Remodelling a nanobody's contacts with a bacterial response regulator

The most distinctive feature of this site is an arginine on a target helix, a long, positively charged side chain that the binder meets from several directions at once. The target is a response regulator transcription factor from Actinomycetes, possibly one domain of it. The binder is a nanobody, which makes its contacts mainly through three loops, CDR1, CDR2 and CDR3. All structures and outcomes here are computed, not measured, so take every effect on binding as a model's prediction.

Target sequence: MEHLDSGGGLGLSTRDLAVLGMLASGADIAQIASALNYSGRTIKNIIHGITNTLGVNNRTQAVAYVVRAGLL
Starting nanobody: EVQLLESGGGLVQPGGSLRLSCAASGRSISSLGLAWFRQAPGKERELVSEILSSGSTDYADSVKGRFTISRDNSKNTLYLQMNSLKPEDTAVYYCNAERVTSSTVVEYWGQGTLVTVSS

Folding the sequences together gives this model.
Amino acid sequence: MEHLDSGGGLGLSTRDLAVLGMLASGADIAQIASALNYSGRTIKNIIHGITNTLGVNNRTQAVAYVVRAGLL
Amino acid sequence: EVQLLESGGGLVQPGGSLRLSCAASGRSISSLGLAWFRQAPGKERELVSEILSSGSTDYADSVKGRFTISRDNSKNTLYLQMNSLKPEDTAVYYCNAERVTSSTVVEYWGQGTLVTVSS
Repeated sequence: MEHLDSGGGLGLSTRDLAVLGMLASGADIAQIASALNYSGRTIKNIIHGITNTLGVNNRTQAVAYVVRAGLL
Repeated sequence: EVQLLESGGGLVQPGGSLRLSCAASGRSISSLGLAWFRQAPGKERELVSEILSSGSTDYADSVKGRFTISRDNSKNTLYLQMNSLKPEDTAVYYCNAERVTSSTVVEYWGQGTLVTVSS
């Protein structure tokens, strides 16, 4: 994947892209939480923030959006 | 920059009900992830319930069917309706808010309100 370390130009942080990458790889909330040293609650809140930033309705749409944009 | 103030705690008999309130100021609760936590004497603080800005809710197994989280955006207030209370629900209940930005996660906590369920 080729992008600048600027959060992808969509208003997403590198943390947000990491969460989306793990979702795209099939990780569940518990796995993402463990990998990033957050609680599952915090991961759910991060995902909600991502969907708001991208203007989409759910995590599946968020993953699809950034994959199509070449950010994953 | 977000302040949270809980109220509604008190002494109640087993089987009784209480409604907790958490008045927020500084930001609209519609932009926050909201939750209730509780801490019983000698135990770790635990998540009781959460509500996302989407309205999606979740509950700890021990309170499902008995507790209901809700919010009123016009009053900037989070609620927890607690029914069928048991002695094991005795704890200090804390309101919690998370503000998630593109670069940070910031948490805010209230002072807590004591709920005592006497058997």

Residues are numbered by simple count along each chain, not by an antibody scheme. The arginine is the target's Arg41. In the starting model, binder residues Glu50 (CDR2), Glu98 and Glu107 (both CDR3) form salt bridges with it, and Asn96 (CDR3) hydrogen-bonds to it. Nearby, the target's Lys44 adds more positive charge, while its Asn45 and Ile46 meet Val100 of CDR3. The far end of CDR3 runs along the target's Ser13 and Arg15. This starting nanobody is the first current lead.

1. Round 1 combines Leu52Tyr and Asp58Ala in CDR2 with Glu107Asp in CDR3. In the current lead, Leu52 only grazes the target's Asn45, Asp58 forms a salt bridge with Lys44, and Glu107 forms one with Arg41. With Leu52Tyr/Asp58Ala/Glu107Asp, predicted binding comes out weaker than for the current lead, which stays. The model gives no reliable placement for the new side chains. Alanine cannot replace aspartate's charge opposite Lys44, which may contribute, but the three edits cannot be separated.

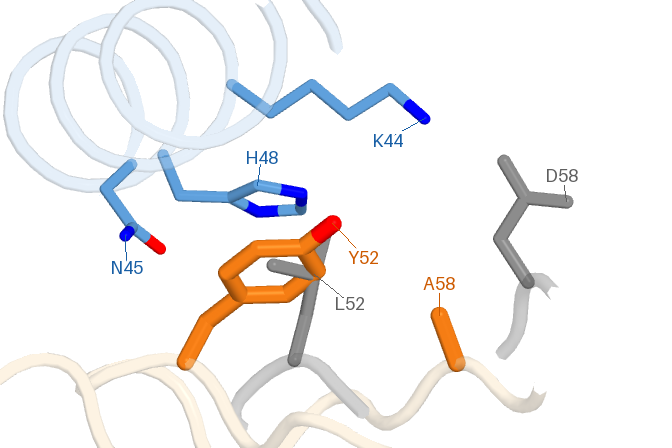
Leu52Tyr and Asp58Ala near the target's Lys44, Asn45 and His48, with the old side chains gray, the new ones orange and the target's residues blue. In every panel, a dashed line is a polar contact in that particular model; the discussion ignores those that don't recur across predictions.

2. Round 2 brings together Ser53Glu in CDR2 and Asn96His and Glu98Trp in CDR3. Ser53 hydrogen-bonds to the target's His48, and Asn96 to Arg41. Glu98 does more: it lies against Arg41, forms a salt bridge with it, and hydrogen-bonds to Thr42 and Asn45. Ser53Glu/Asn96His/Glu98Trp on the binder: predicted binding is down versus the current lead, which is kept. The new contacts are too uncertain to read. Tryptophan has no negative charge to offer Arg41, a plausible part of the loss.

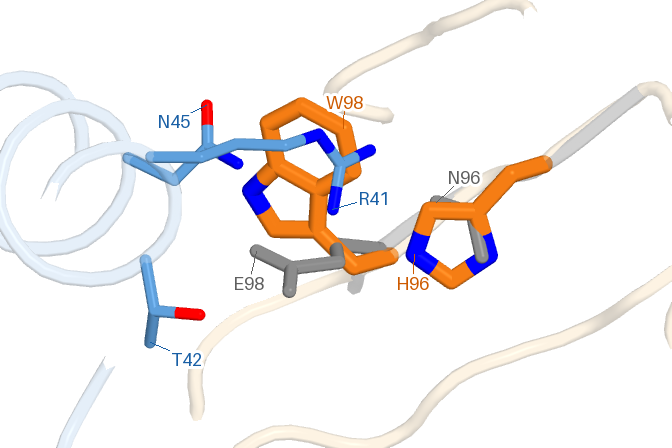
Glu98Trp and Asn96His, laid onto the earlier design's pose, near the target's Arg41, Thr42 and Asn45.

3. Round 3 pairs Glu50Lys in CDR2 with Ser103Ala and Val105Ala in CDR3. Glu50 forms salt bridges with the target's Arg41 and Lys44, Ser103 makes slight contact with Ser13 and Arg15, and Val105 rests on Thr42. The binder carrying Glu50Lys/Ser103Ala/Val105Ala is predicted to underperform the current lead, so none of these edits is carried forward. No dependable pose emerges. Lysine would set a positive charge near two others, so repulsion is a reasonable suspicion, though not an isolated one.

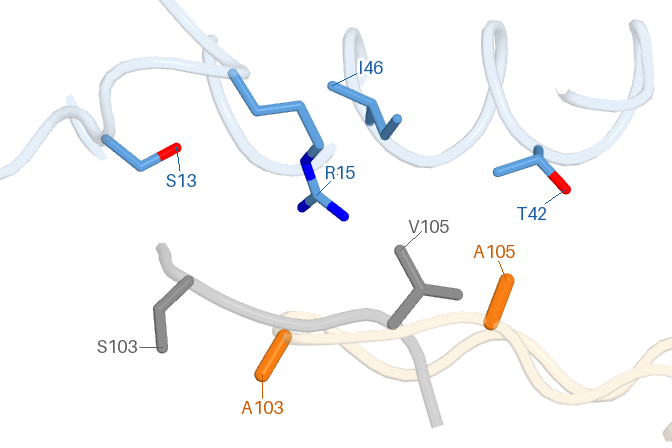
Val105Ala and Ser103Ala near the target's Ser13, Arg15, Thr42 and Ile46.

4. Round 4 makes two neighboring edits in CDR1, Leu34Tyr and Ala35Val. Leu34 has only marginal contact with the target's Arg41, while Ala35 sits against it. With Leu34Tyr/Ala35Val, predicted binding is about equal to that of the current lead, which stays unchanged. Tyr34 has no lasting target contact, Val35 still rests on Arg41, and the binder's Val100 picks up contact with Gly40. The likely reason for the tie is that the main contact here, at position 35, survives.

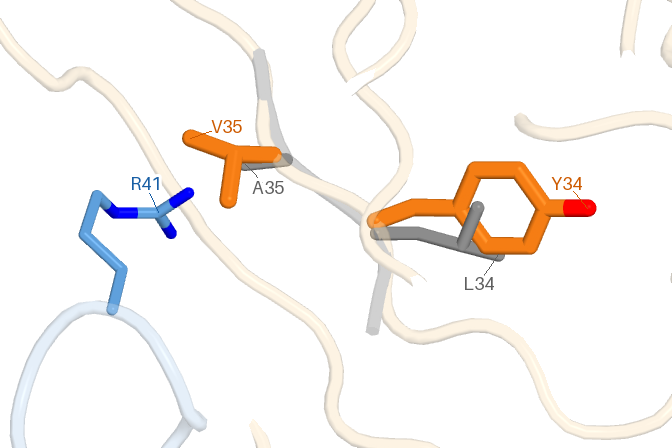
Ala35Val and Leu34Tyr near the target's Arg41, with the old binder laid onto the new pose.

5. Round 5 changes three CDR3 residues: Val100Asp, Ser103Trp and Val105Glu. Val100 packs against the target's Asn45 and Ile46, Ser103 lightly meets Ser13 and Arg15, and Val105 covers Thr42. Val100Asp/Ser103Trp/Val105Glu on the binder: predicted binding falls below that of the current lead, which remains. The modelled contacts cannot be trusted. Two hydrophobic side chains have become charged ones, which probably suits a surface containing Ile46 poorly, but the bulky Trp103 could also matter.

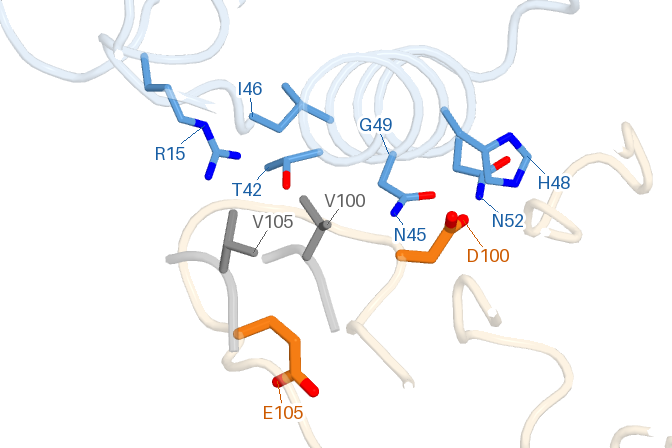
Val105Glu and Val100Asp, laid onto the earlier design's pose, near target residues including Arg15, Thr42, Asn45 and Ile46.

6. Round 6 joins Leu34Glu in CDR1 to Ser103Arg in CDR3. Leu34 scarcely reaches the target's Arg41, and Ser103 makes only light contact with Ser13 and Arg15. The binder carrying Leu34Glu/Ser103Arg is predicted to bind less well than the current lead, which holds its place. The model does not settle on a clear arrangement. Arg103 would bring positive charge toward the target's Arg15, so repulsion is one possible cause, with Glu34 not ruled out.

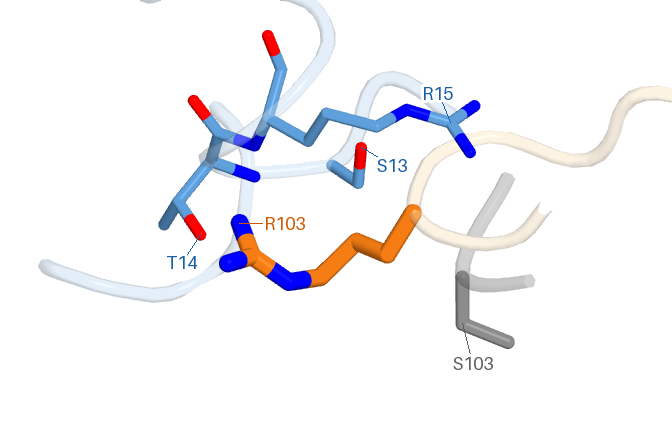
Ser103Arg, laid onto the earlier design's pose, near the target's Ser13, Thr14 and Arg15.

7. Round 7 is a single edit in CDR2, Asp58Trp. Asp58 forms a salt bridge with the target's Lys44. With Asp58Trp, binding is predicted to be weaker than for the current lead, which is retained. The position of Trp58 is unclear. Because nothing else changes, the loss belongs to this edit, and the likeliest reason is that a large neutral ring replaces the negative charge facing Lys44.

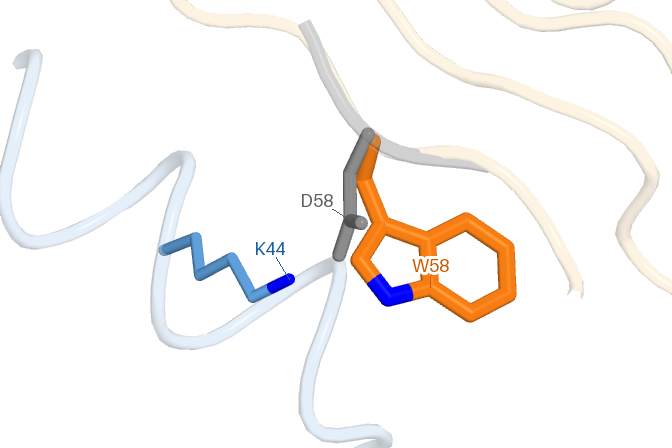
Asp58Trp, laid onto the earlier design's pose, near the target's Lys44.

8. Round 8 combines Glu50Tyr in CDR2 with Ser103Thr in CDR3. Glu50 bridges to both Arg41 and Lys44 of the target, and Ser103 touches Ser13 and Arg15 only lightly. Glu50Tyr/Ser103Thr on the binder: predicted binding is down versus the current lead, and neither edit is kept. The interface cannot be modelled with confidence. Tyrosine lacks the carboxylate that pairs with the two basic residues, which may explain the drop, although Thr103 arrives at the same time.

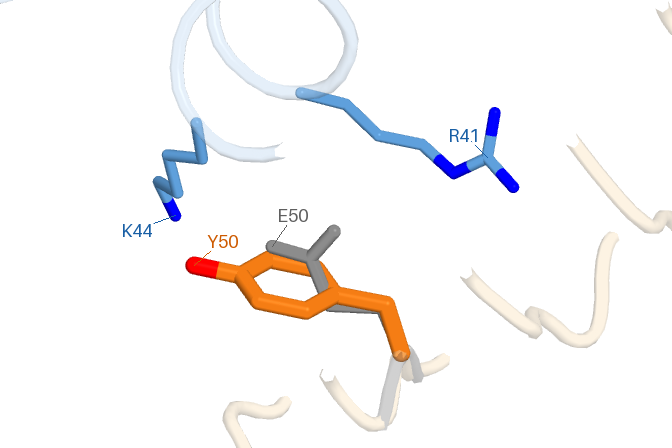
Glu50Tyr, laid onto the earlier design's pose, near the target's Arg41 and Lys44.

9. Round 9 again has Glu50Tyr, now with Val100Gly in CDR3. Glu50 holds its salt bridges with the target's Arg41 and Lys44, and Val100 packs on Asn45 and Ile46. The binder carrying Glu50Tyr/Val100Gly is predicted to fall short of the current lead, which stays. Its contacts remain unresolved. The pair removes a charge from one place and a hydrophobic side chain from another, and either loss could be responsible.

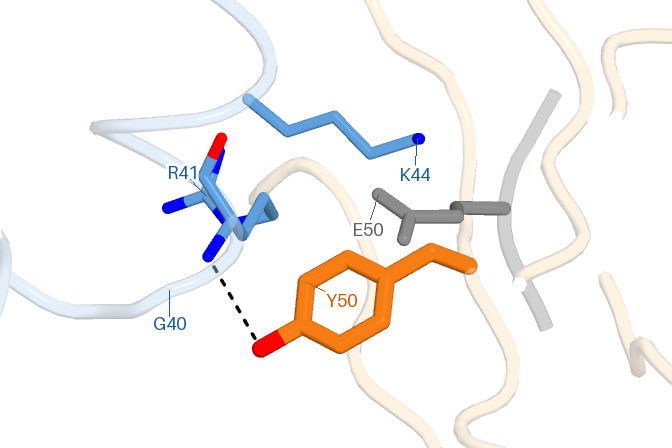
Glu50Tyr near the target's Gly40, Arg41 and Lys44.

10. Round 10 makes one edit in CDR3, Arg99Trp. Arg99 has no steady contact with the target. With Arg99Trp, binding is predicted to be stronger than for the current lead, so this binder becomes the new lead. Trp99 has no steady target contact either. The gain can be assigned to the edit, but the contacts do not explain it.

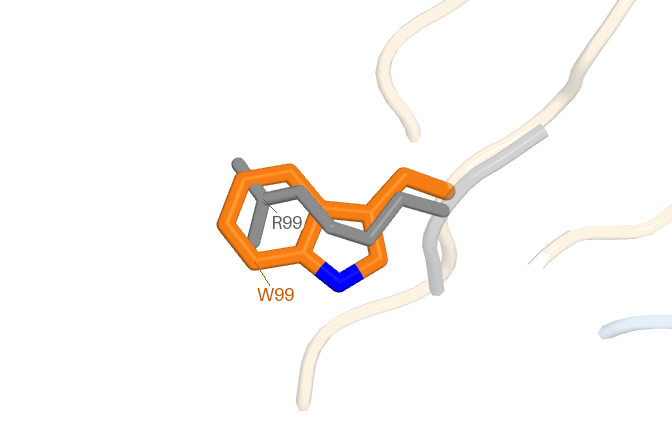
Arg99Trp on the binder, with no target residue close enough to be drawn.

11. Round 11 adds Ile29Val in CDR1, Ser53Ile in CDR2 and Ser103Pro in CDR3. Ile29 has no steady target contact, Ser53 hydrogen-bonds to the target's His48, and Ser103 lightly meets Arg15. Ile29Val/Ser53Ile/Ser103Pro on the binder: predicted binding is up versus the current lead, and all three edits are carried forward. Ile53 now packs on Asn45 and His48, with a backbone hydrogen bond to Asn45. Pro103 forms a backbone hydrogen bond to Arg15, and Leu52 gains packing on Arg41 and Asn45. Meanwhile, Glu50 and Asp58 lose their salt bridges with Lys44, and Gly33 loses a backbone hydrogen bond to Arg41. Added hydrophobic contact in CDR2 may outweigh these losses, but the edits came together.

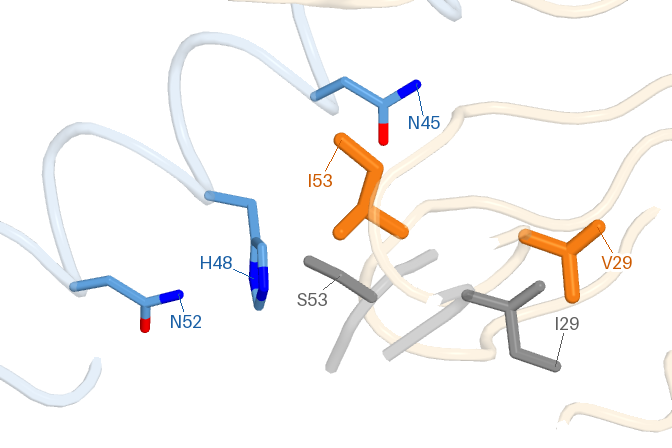
Ser53Ile and Ile29Val near the target's Asn45, His48 and Asn52.

12. Round 12 makes two conservative edits, Glu50Asp in CDR2 and Thr104Ser in CDR3. Glu50 now lies against the target's Arg41, and Thr104 just meets Arg15. The binder carrying Glu50Asp/Thr104Ser is predicted to outperform the current lead and takes its place. Asp50 still rests on Arg41, and Ser104 still only skims Arg15. Elsewhere, Ser54 loses contact with His48, and Glu107 loses its salt bridge with Arg41. The listed contacts therefore do not account for the improvement.

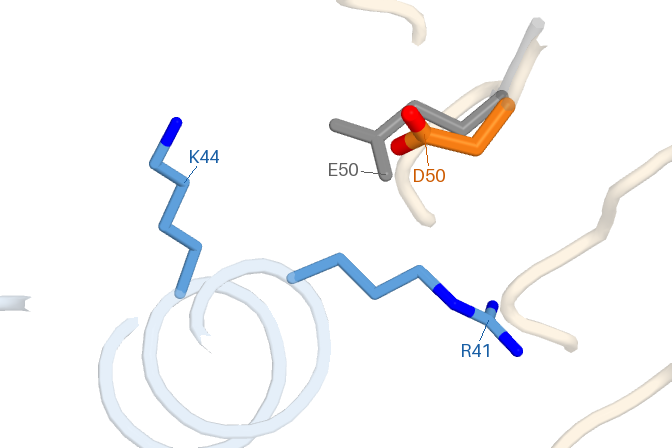
Glu50Asp near the target's Arg41 and Lys44.

13. Round 13 tests Val105Ile alone, in CDR3. Val105 packs against the target's Tyr38 and Thr42. With Val105Ile, binding is predicted to be far weaker than for the current lead, which stays. Ile105 keeps its contact with Tyr38 but exchanges Thr42 for Ile46. The added bulk is slight, so a tightly filled spot is the likely explanation.

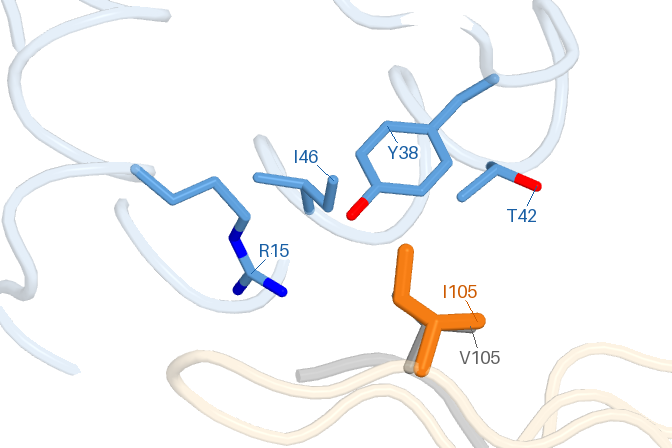
Val105Ile near the target's Arg15, Tyr38, Thr42 and Ile46.

14. Round 14 spreads three edits over the loops: Leu34Ala in CDR1, Asp50Asn in CDR2 and Pro103Val in CDR3. Leu34 has slight contact with the target's Arg41, Asp50 rests on that same arginine, and Pro103 makes a backbone hydrogen bond to Arg15. Leu34Ala/Asp50Asn/Pro103Val on the binder: predicted binding drops far below the current lead, which is kept. No trustworthy pose is available. Asparagine is close to aspartate in size but uncharged, so the missing charge beside Arg41 may contribute; the other edits may too.

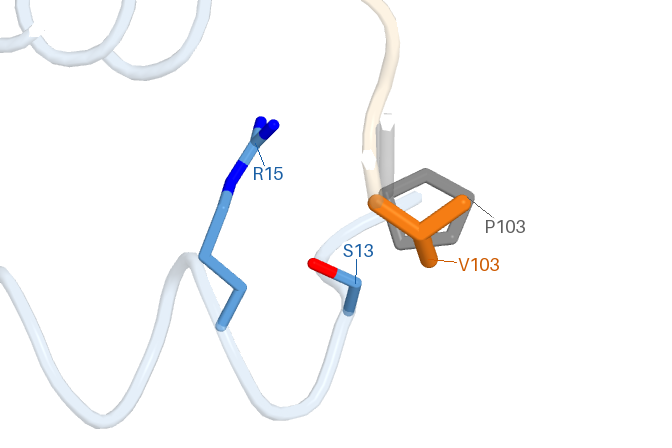
Pro103Val, laid onto the earlier design's pose, near the target's Ser13 and Arg15.

15. Round 15 sets Leu34His in CDR1 beside Ile53Thr in CDR2. Leu34 barely meets the target's Arg41, while Ile53 packs on Asn45 and His48 and has a backbone hydrogen bond to Asn45. The binder carrying Leu34His/Ile53Thr is predicted to perform far worse than the current lead, which stays. Thr53 keeps the backbone bond and adds side-chain hydrogen bonds to Asn45 and His48, but His34 has no steady contact. Ser54 regains contact with His48, and Glu107 its salt bridge with Arg41. Losing isoleucine's hydrophobic surface may cost more than these polar gains return, though His34 clouds the reading.

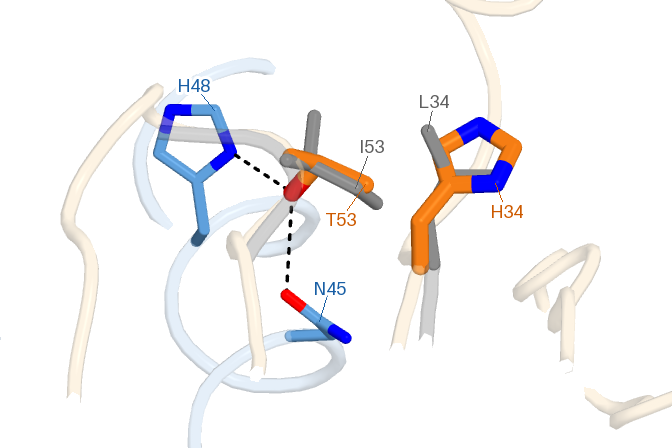
Ile53Thr and Leu34His near the target's Asn45 and His48.

16. Round 16 changes three consecutive CDR3 residues: Ser102Tyr, Pro103Ser and Ser104Thr. The side chain of Ser102 hydrogen-bonds to the target's Ser13 and Asp16, Pro103 makes a backbone hydrogen bond to Arg15, and Ser104 lightly meets Arg15. With Ser102Tyr/Pro103Ser/Ser104Thr, predicted binding is weaker than for the current lead, which remains. Tyr102 now packs on Leu12 and Ser13 and hydrogen-bonds to Leu12, Ser13 and Arg15; Thr104 gains a backbone hydrogen bond to Arg15. Ser54 also touches His48 again. However, the link to Asp16 goes, Ser103 has only light contact, and Val100 leaves Asn45. The larger tyrosine may disturb this stretch, but the trio hides which edit matters.

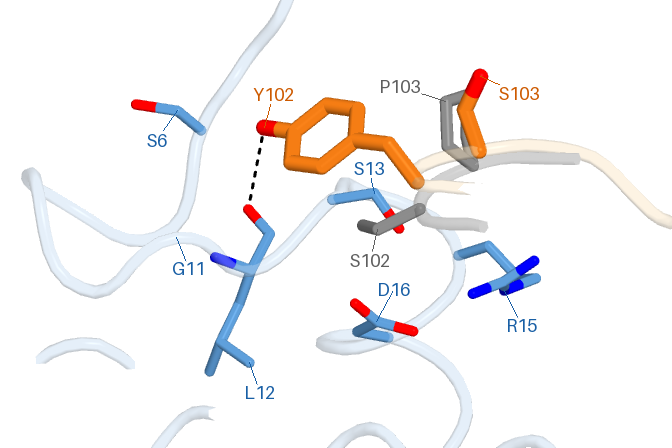
Ser102Tyr and Pro103Ser near target residues including Leu12, Ser13, Arg15 and Asp16.

17. Round 17 is the single CDR2 edit Leu52Ser. Leu52 packs against the target's Arg41, Lys44 and Asn45. Leu52Ser on the binder: predicted binding is far down versus the current lead, which holds. Ser52 only brushes Asn45. Gly33 regains a backbone hydrogen bond to Arg41, and Ala35 rests on it again, yet neither makes up the deficit. The small, polar serine probably cannot replace leucine's broad hydrophobic contact.

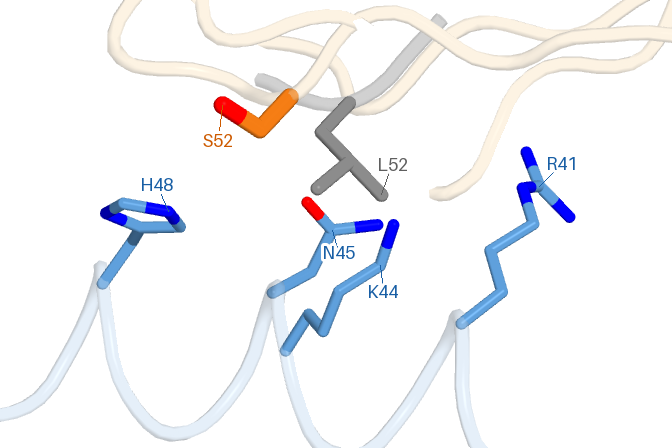
Leu52Ser near the target's Arg41, Lys44, Asn45 and His48.

18. Round 18 replaces one CDR2 residue, Ile53Lys. Ile53 packs on the target's Asn45 and His48 and has a backbone hydrogen bond to Asn45. The binder carrying Ile53Lys is predicted to bind far less well than the current lead, which is unchanged. Lys53 has no reliable modelled position. The likely problem is the exchange of a compact hydrophobic side chain for a long, charged one.

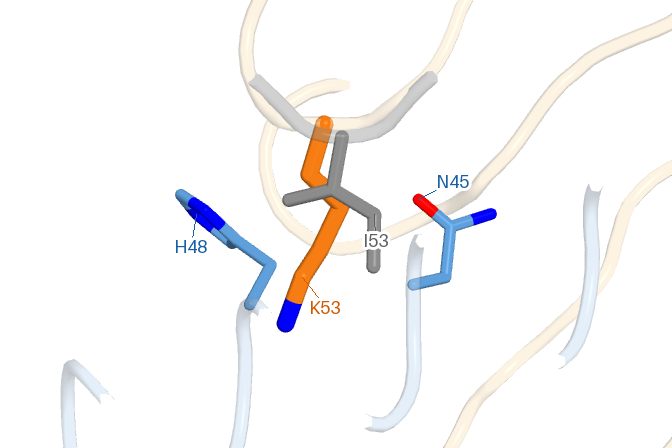
Ile53Lys, laid onto the earlier design's pose, near the target's Asn45 and His48.

The best design overall is the lead established in Round 12. It carries Ile29Val, Glu50Asp, Ser53Ile, Arg99Trp, Ser103Pro and Thr104Ser, and is predicted to bind far better than the starting nanobody. Its interface is modelled with moderate confidence.

Final nanobody: EVQLLESGGGLVQPGGSLRLSCAASGRSVSSLGLAWFRQAPGKERELVSDILISGSTDYADSVKGRFTISRDNSKNTLYLQMNSLKPEDTAVYYCNAEWVTSPSVVEYWGQGTLVTVSS

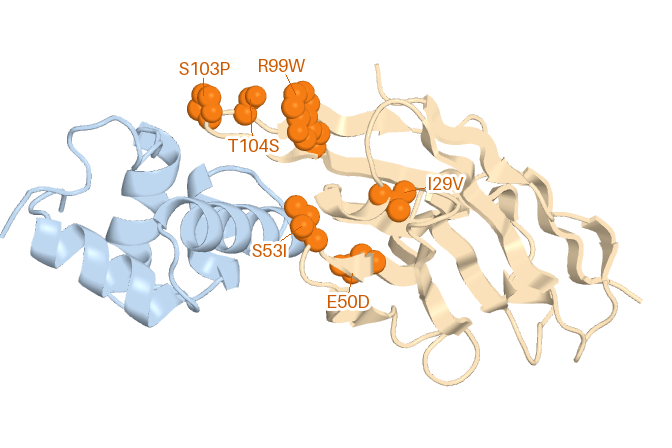
The whole final complex, with the target pale blue, the binder pale orange, and the side chains that differ from the start shown as orange spheres.

What this target wants from a binder

The predictions favor negative charge around the target's Arg41. Glu98 keeps its salt bridge there, and position 50 does best with a short acid; lysine, tyrosine and asparagine at 50 all appear in weaker combinations, though never alone. Asn96 adds a hydrogen bond to Arg41.

Beside that charge, the target's Asn45 and His48 favor hydrophobic contact from CDR2. Leu52 and Ile53 carry it, and the single edits to Ser52 and Lys53 are both predicted to be costly. In CDR3, Val100 packs on Asn45 and Ile46, while Val105 fits Tyr38 and Thr42 closely enough that even isoleucine is predicted to hurt.

Along the target's Ser13, Asp16 and Arg15, the favored stretch is compact: Ser102 supplies side-chain hydrogen bonds, and Thr101 and Pro103 supply backbone ones. Larger residues at 102 or 103 appear only in weaker combinations, so that preference is tentative.

Two positions call for caution. Trp99 helps by itself in the predictions without touching the target, and Asp58 mattered in the starting design but no longer contacts Lys44 in the final model. Above all, the predictions advise against adding positive charge near Arg15, Arg41 or Lys44, and against trading the hydrophobic contacts of CDR2 for polar ones.